# Nanobody design against a HEPN domain-containing protein

Target sequence: MKGEAIASLVKTGELRLKQLDKERVKSAIAFAETNARVAKTFPLNEESATIIFSAVYESVRQLGMAKWWLLGYDPSNHGITLDLLKEMDIKDKVKLNYLDRFKSIRHDAHYRVVMASLSQAKEIIDFWETSGKQILEILKLAVK

Starting nanobody, numbered sequentially along the chain: EVQLVESGGGLVQAGGSLRLSCVASGIDFDYAALAWYRQPPGNERDWVATINLAGINYADSVKGRFTVSRDNAKNTLYLQMNSLEPEDTATYYCWDLMKMIWGQGTLVTVSS

All structures and binding effects here are predictions from computer-built interfaces, not measurements.

1. The first variant is L53W, in the binder's CDR2. The leucine rests against target A7, and its backbone hydrogen-bonds to target Y73. The change is predicted to be harmful, so the starting design remains the incumbent. Tryptophan lies against target L17 and Y73 and hydrogen-bonds to the latter, but binder Y31 loses target E4 and binder N52 loses Y73. The large ring may gain its place at its neighbors' expense.

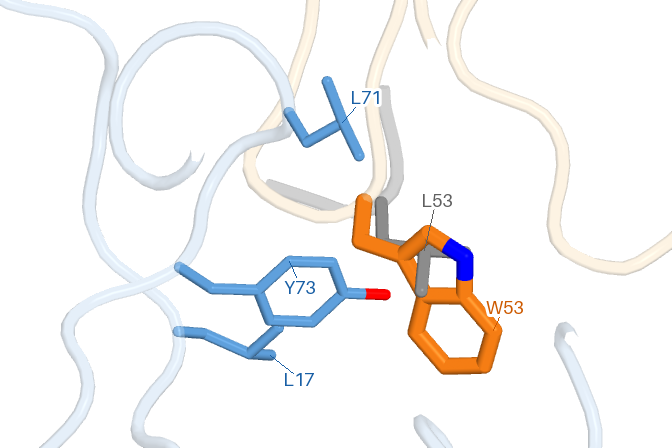
L53W beside target L17, L71 and Y73, with the old side chain gray, the new one orange and the target blue. Only one of the repeated predictions is pictured each time, with dashes for its possible hydrogen bonds; the discussion ignores those that don't recur across predictions.

2. Next comes Y31E+N52K. Binder Y31, in CDR1, covers target G3 and E4, while binder N52 hydrogen-bonds to the backbone of target L71 and touches Y73. The pair is predicted to be very harmful, and no reliable binding arrangement emerges. Glutamate might be repelled by target E4, and lysine might suit its nonpolar surroundings poorly, but their effects cannot be separated.

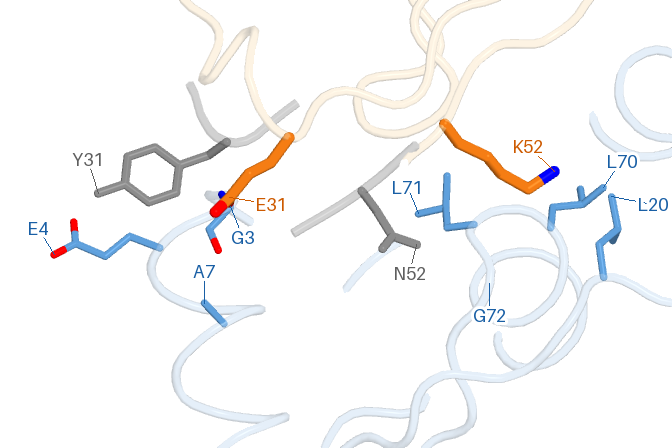
Y31E+N52K near target G3, E4, L71 and G72.

3. T50D+L53F alters a binder threonine that only grazes target L70 and L71, along with the leucine against target A7. The prediction is strongly harmful. The model cannot place this variant with confidence, so there are no contacts to interpret. A carboxylate beside leucines could be costly, as could the added ring.

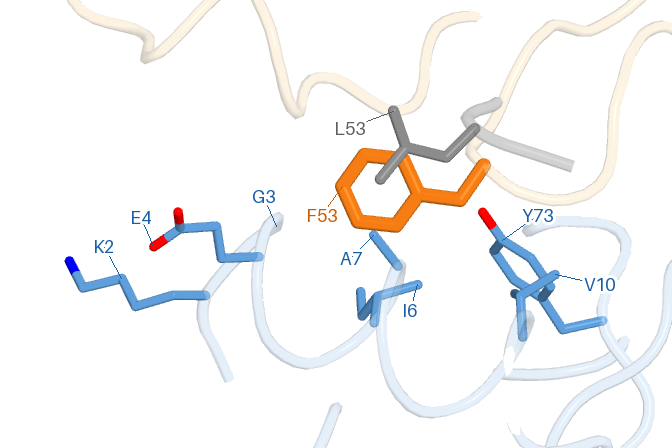
L53F near target I6, A7, V10 and Y73.

4. N52Y+K99Y replaces the asparagine bonded to the backbone of target L71, and a CDR3 lysine that sits near the like charge of target K93. This too is predicted to be very harmful, leaving the complex ill-defined. Any relief from charge repulsion seems to be outweighed, perhaps by added bulk or the loss of the asparagine's bond.

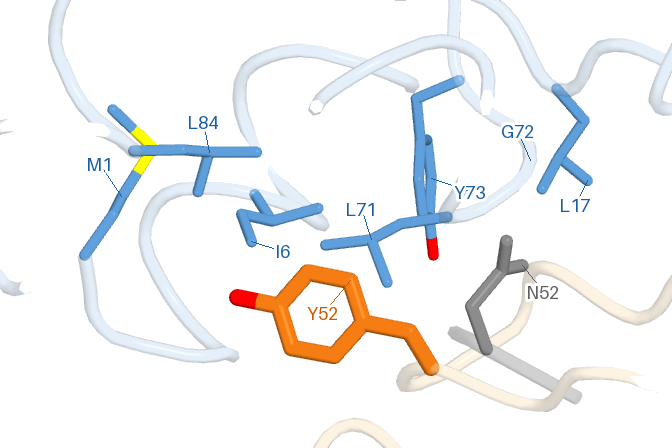
N52Y near target L17, L71, G72 and Y73.

5. A54T enlarges a CDR2 alanine that touches target L17 and Y73. It is predicted to be helpful and becomes the incumbent. Threonine keeps both contacts, reaches target V10 and R16, and hydrogen-bonds to the backbone of L17; binder M98 also picks up target I6. A small side chain with both a methyl and a hydroxyl probably suits this spot, where nonpolar surface adjoins accessible backbone.

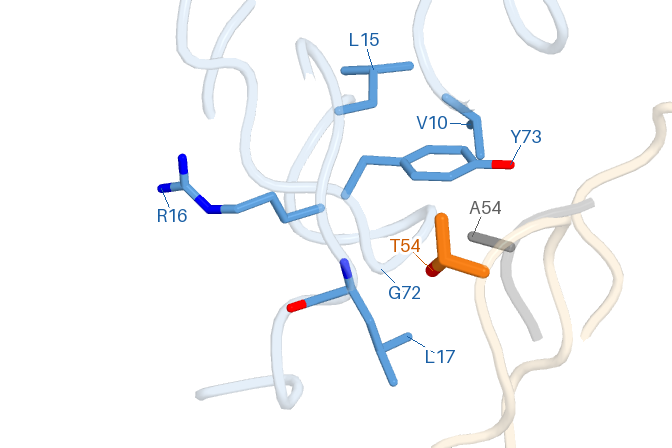
A54T among target V10, R16, L17 and Y73.

6. T54M+L97W changes that new threonine and a CDR3 leucine lying against target L71. The combination is predicted to be severely harmful, with no trustworthy placement on the target. Methionine cannot supply the hydroxyl's hydrogen bond, and both replacements need more room, so either could be responsible.

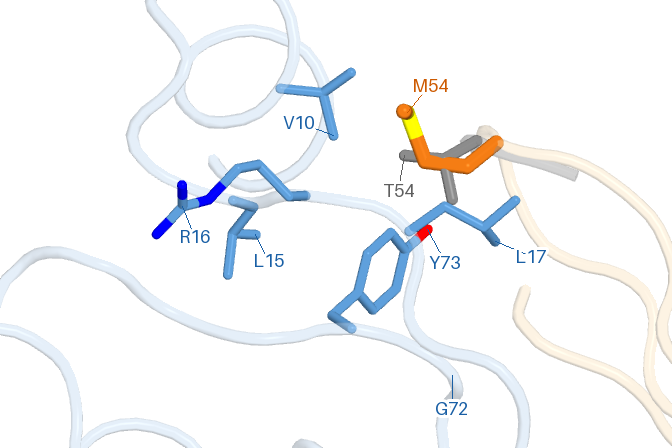
T54M near target V10, R16, L17 and Y73.

7. L53V shortens the binder leucine, which in the incumbent touches target I6, A7 and V10 and bonds through its backbone to Y73. The predicted effect is harmful. The binder shifts, valine settles against target L17, G72 and Y73, and binder N52 trades its backbone partner from target L71 to L70. Since tryptophan also falls short, leucine's size and shape seem well matched to this binding arrangement.

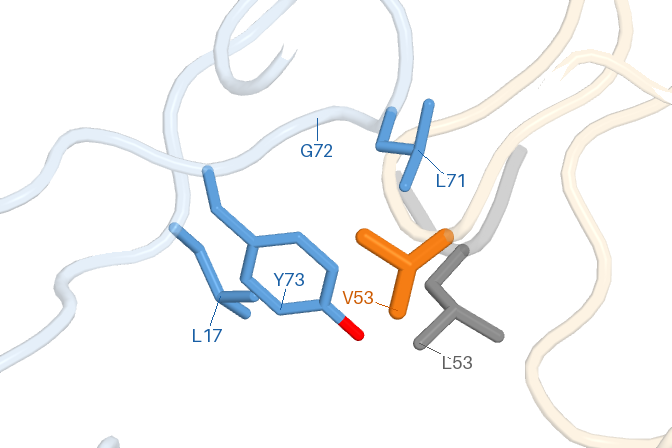
L53V beside target L17, L71, G72 and Y73.

8. In Y31N+G55V, the binder gives up a tyrosine spanning target G3, E4 and A7 and a glycine at the fringe of target L17. The variant is predicted to be very harmful, and its position on the target is uncertain. Asparagine offers little of the ring's flat surface, while valine may strain a loop that relies on glycine's flexibility.

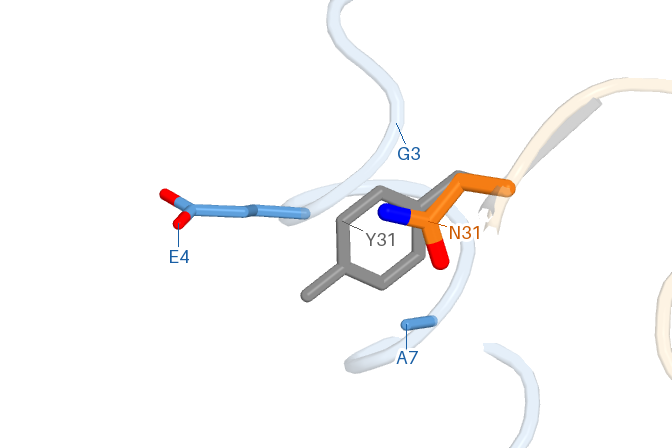
Y31N near target G3, E4 and A7.

9. D28Y+G55P involves two peripheral binder residues: D28 just brushes target G3, and G55 just brushes target L17. The changes are predicted to be highly harmful, yielding no dependable complex. Such faint contacts do not explain the loss. Both variants that replace G55 fare badly, which hints at a role in loop shape, though neither isolates it.

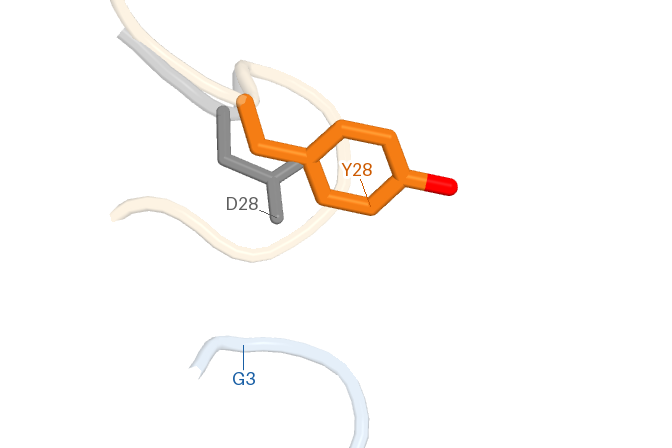
D28Y near target G3.

10. N57H changes a CDR2 asparagine that hydrogen-bonds to the backbone of target K18 and touches Q19. On its own, it is predicted to be very harmful. Histidine keeps the Q19 contact but not the bond, and binder N52 and L53 lose some contacts too. The small amide probably holds this stretch of CDR2 against the target in a way the ring cannot.

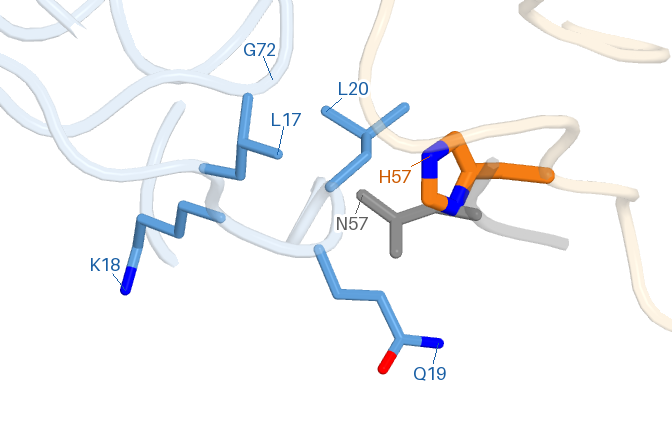
N57H beside target K18, Q19 and L20.

11. N52T+K99N replaces a binder asparagine now bonded to the backbone of target L71 and G72, plus a lysine in marginal contact with target E87. A strongly harmful effect is predicted, and the binder finds no convincing fit. Threonine may be too short to make the asparagine's bonds, although K99N could equally be the cause.

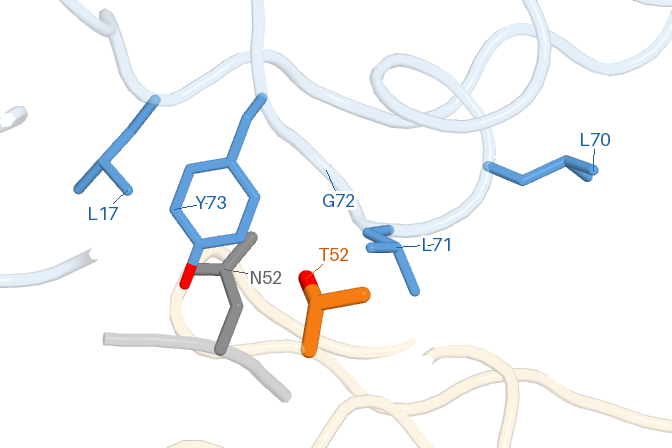
N52T near target L70, L71, G72 and Y73.

12. Y31F+T50R removes the hydroxyl from the binder ring on target G3, E4 and A7, and lengthens the threonine that skims target L70 and L71. The pair is predicted to be helpful, and both changes join A54T in the incumbent. The binder repositions, with F31 still over target G3 and A7. R50 runs along target L20 and L70 and hydrogen-bonds to the backbone of A142 and K144, while binder Y37 gains a bond to the backbone of target L141. Arginine plausibly suits the carbonyls exposed at the end of the target's last helix, but the gain belongs to the pair.

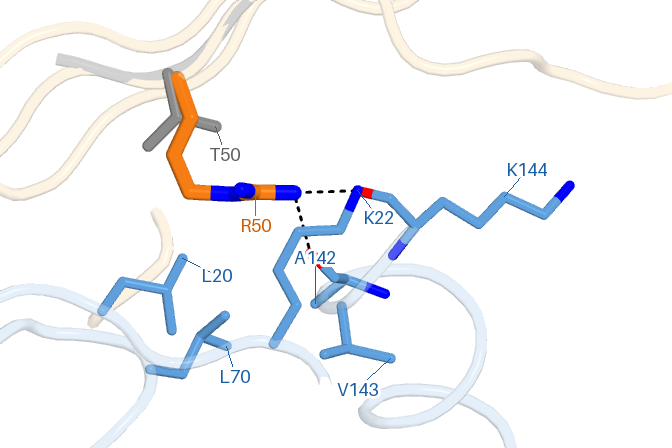
T50R beside target L20, L70, A142 and K144.

13. N52T+L53Y revisits two binder residues whose roles have shrunk in the new arrangement: N52 simply touches target L71, and L53 touches target L17. This variant is predicted to be harmless but no better, so the incumbent stays. Threonine keeps L71, and tyrosine keeps L17 while adding target Y73. N52T may be tolerated here because the asparagine no longer has backbone bonds to lose, though its partner change also differs from that in variant 11.

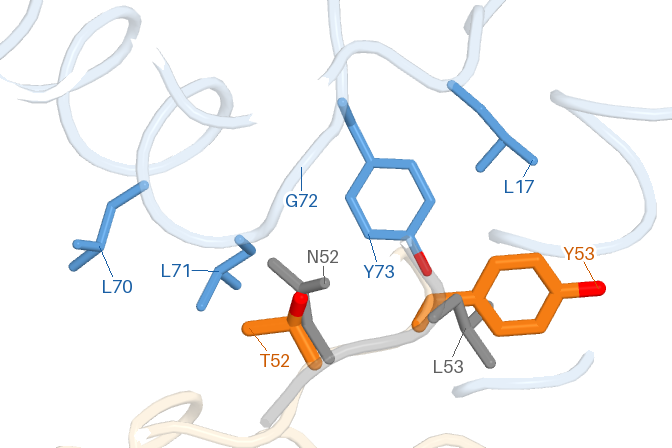
N52T+L53Y beside target L17, L71 and Y73.

14. N52L+M98R changes the asparagine against target L71 and a CDR3 methionine that touches target L71 and L84 and bonds through its backbone to K67. Together they are predicted to be helpful, and both enter the incumbent. L52 now spans target L20 and L71. R98 retains the methionine's contacts, adding a salt bridge with target E87 and a hydrogen bond to the backbone of M1. Each fit makes chemical sense: leucine lies between leucines, and arginine offers a nonpolar stem with a charged tip. Their separate contributions are unknown.

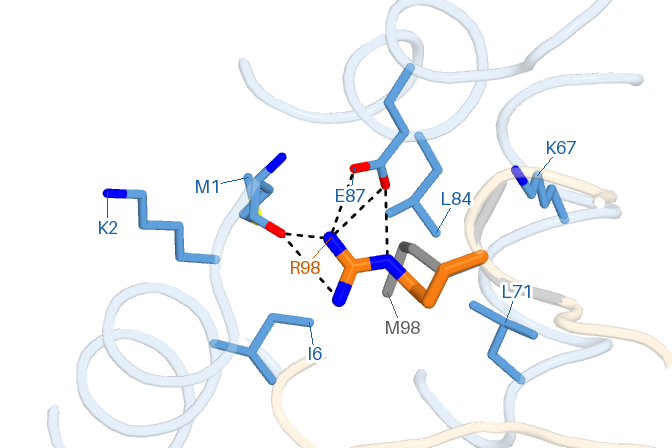
M98R among target M1, K67, L71, L84 and E87.

15. F31L+A33L alters two CDR1 residues, the ring over target G3 and A7 and an alanine at the edge of target L71. The predicted result is very harmful. The binder moves, L31 touches only target E4, L33 hardly reaches target I6, and binder Y37 loses its hold on target L141. Losing the flat ring or crowding position 33 may displace the binder enough to disturb distant contacts.

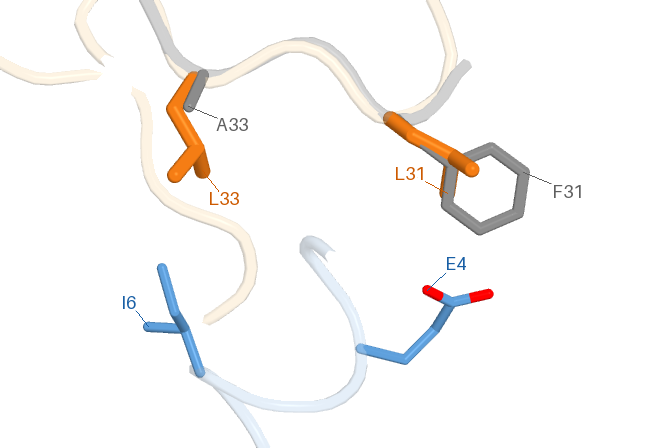
F31L+A33L near target E4 and I6.

16. R50T+R98M restores two starting residues. Binder R50 bonds to the backbone of target A142 and K144, despite the nearby positive charge of target K22, and binder R98 pairs with target E87. The reversal is predicted to be very harmful. T50 makes no consistent contact, and M98 keeps target K67 and L71 but loses M1, L84 and E87. Because F31 and L52 remain, this shows that the arginines matter as a pair in the model, without ranking them.

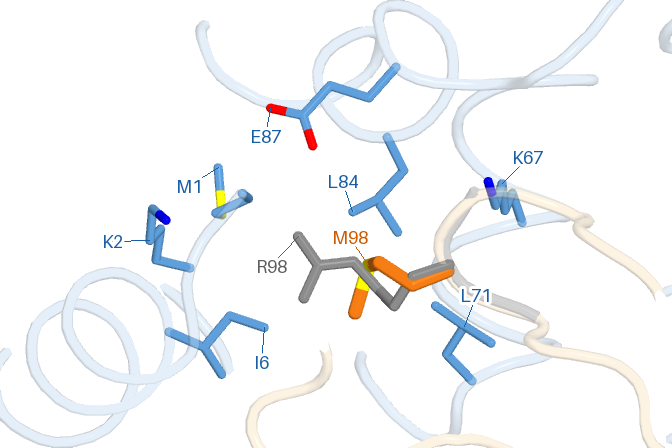
R98M near target M1, K67, L71, L84 and E87.

17. L52F+L53F puts rings in place of the binder leucines that touch target L20 and L71, and target L17, respectively. It is predicted to be harmful, and the incumbent stands. F52 adds target L70, but F53 leaves L17 and only grazes Y73. Two adjacent rings may be unable to settle on this surface together.

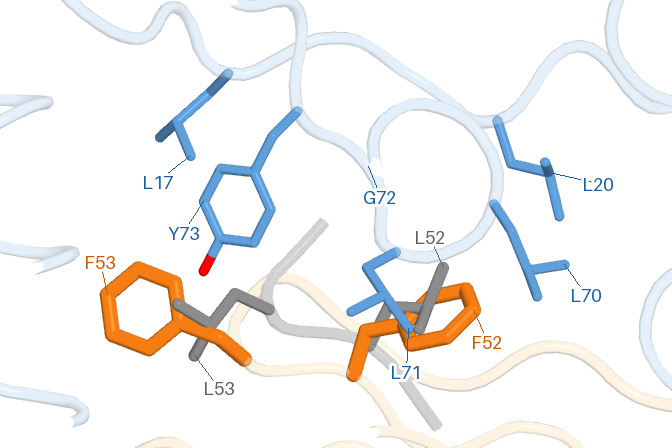
L52F+L53F near target L17, L20, L70, L71 and Y73.

The best design overall is variant 14, carrying Y31F+T50R+N52L+A54T+M98R. It has a confidently modelled interface and is predicted to bind far better than the starting nanobody.

Final sequence: EVQLVESGGGLVQAGGSLRLSCVASGIDFDFAALAWYRQPPGNERDWVARILLTGINYADSVKGRFTVSRDNAKNTLYLQMNSLEPEDTATYYCWDLRKMIWGQGTLVTVSS

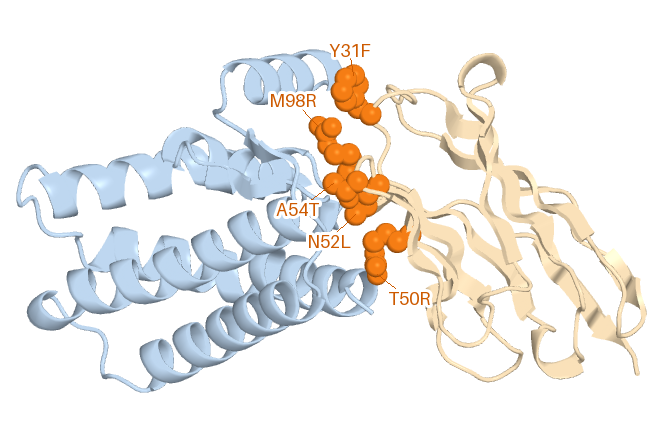
The final complex, with the target pale blue, the binder pale orange and the side chains that differ from the start as orange spheres.

For this target, the predictions favor nonpolar coverage flanked by long, charged anchors. Arginine at binder position 50 reaches the backbone of target A142 and K144, and arginine at 98 crosses target L71 and L84 to pair with E87. Between and around them, the favored residues are an aromatic ring at 31 over target G3 and A7, leucine at 52 across target L20 and L71, and leucine at 53 and a small threonine at 54 against target L17. Only the threonine's benefit is established by a single change.

Unchanged binder residues complete the modelled interface. Y37 bonds to the backbone of target L141 and A142, while W95, M100 and W102 supply broad nonpolar surfaces for the helix carrying target I138 and L141. W47 lies against target K22 and K144, and K99 and I101 meet the stretch from target E87 to D89.

The predictions argue against histidine at binder position 57 and tryptophan or valine at 53, at least in the earlier binding arrangement. With less certainty, since these changes come in pairs, they also disfavor losing the ring at 31, replacing G55, adding bulk at 33 or 97, and placing phenylalanines at both 52 and 53. Extra surface alone brings no predicted gain when it costs neighboring residues their contacts.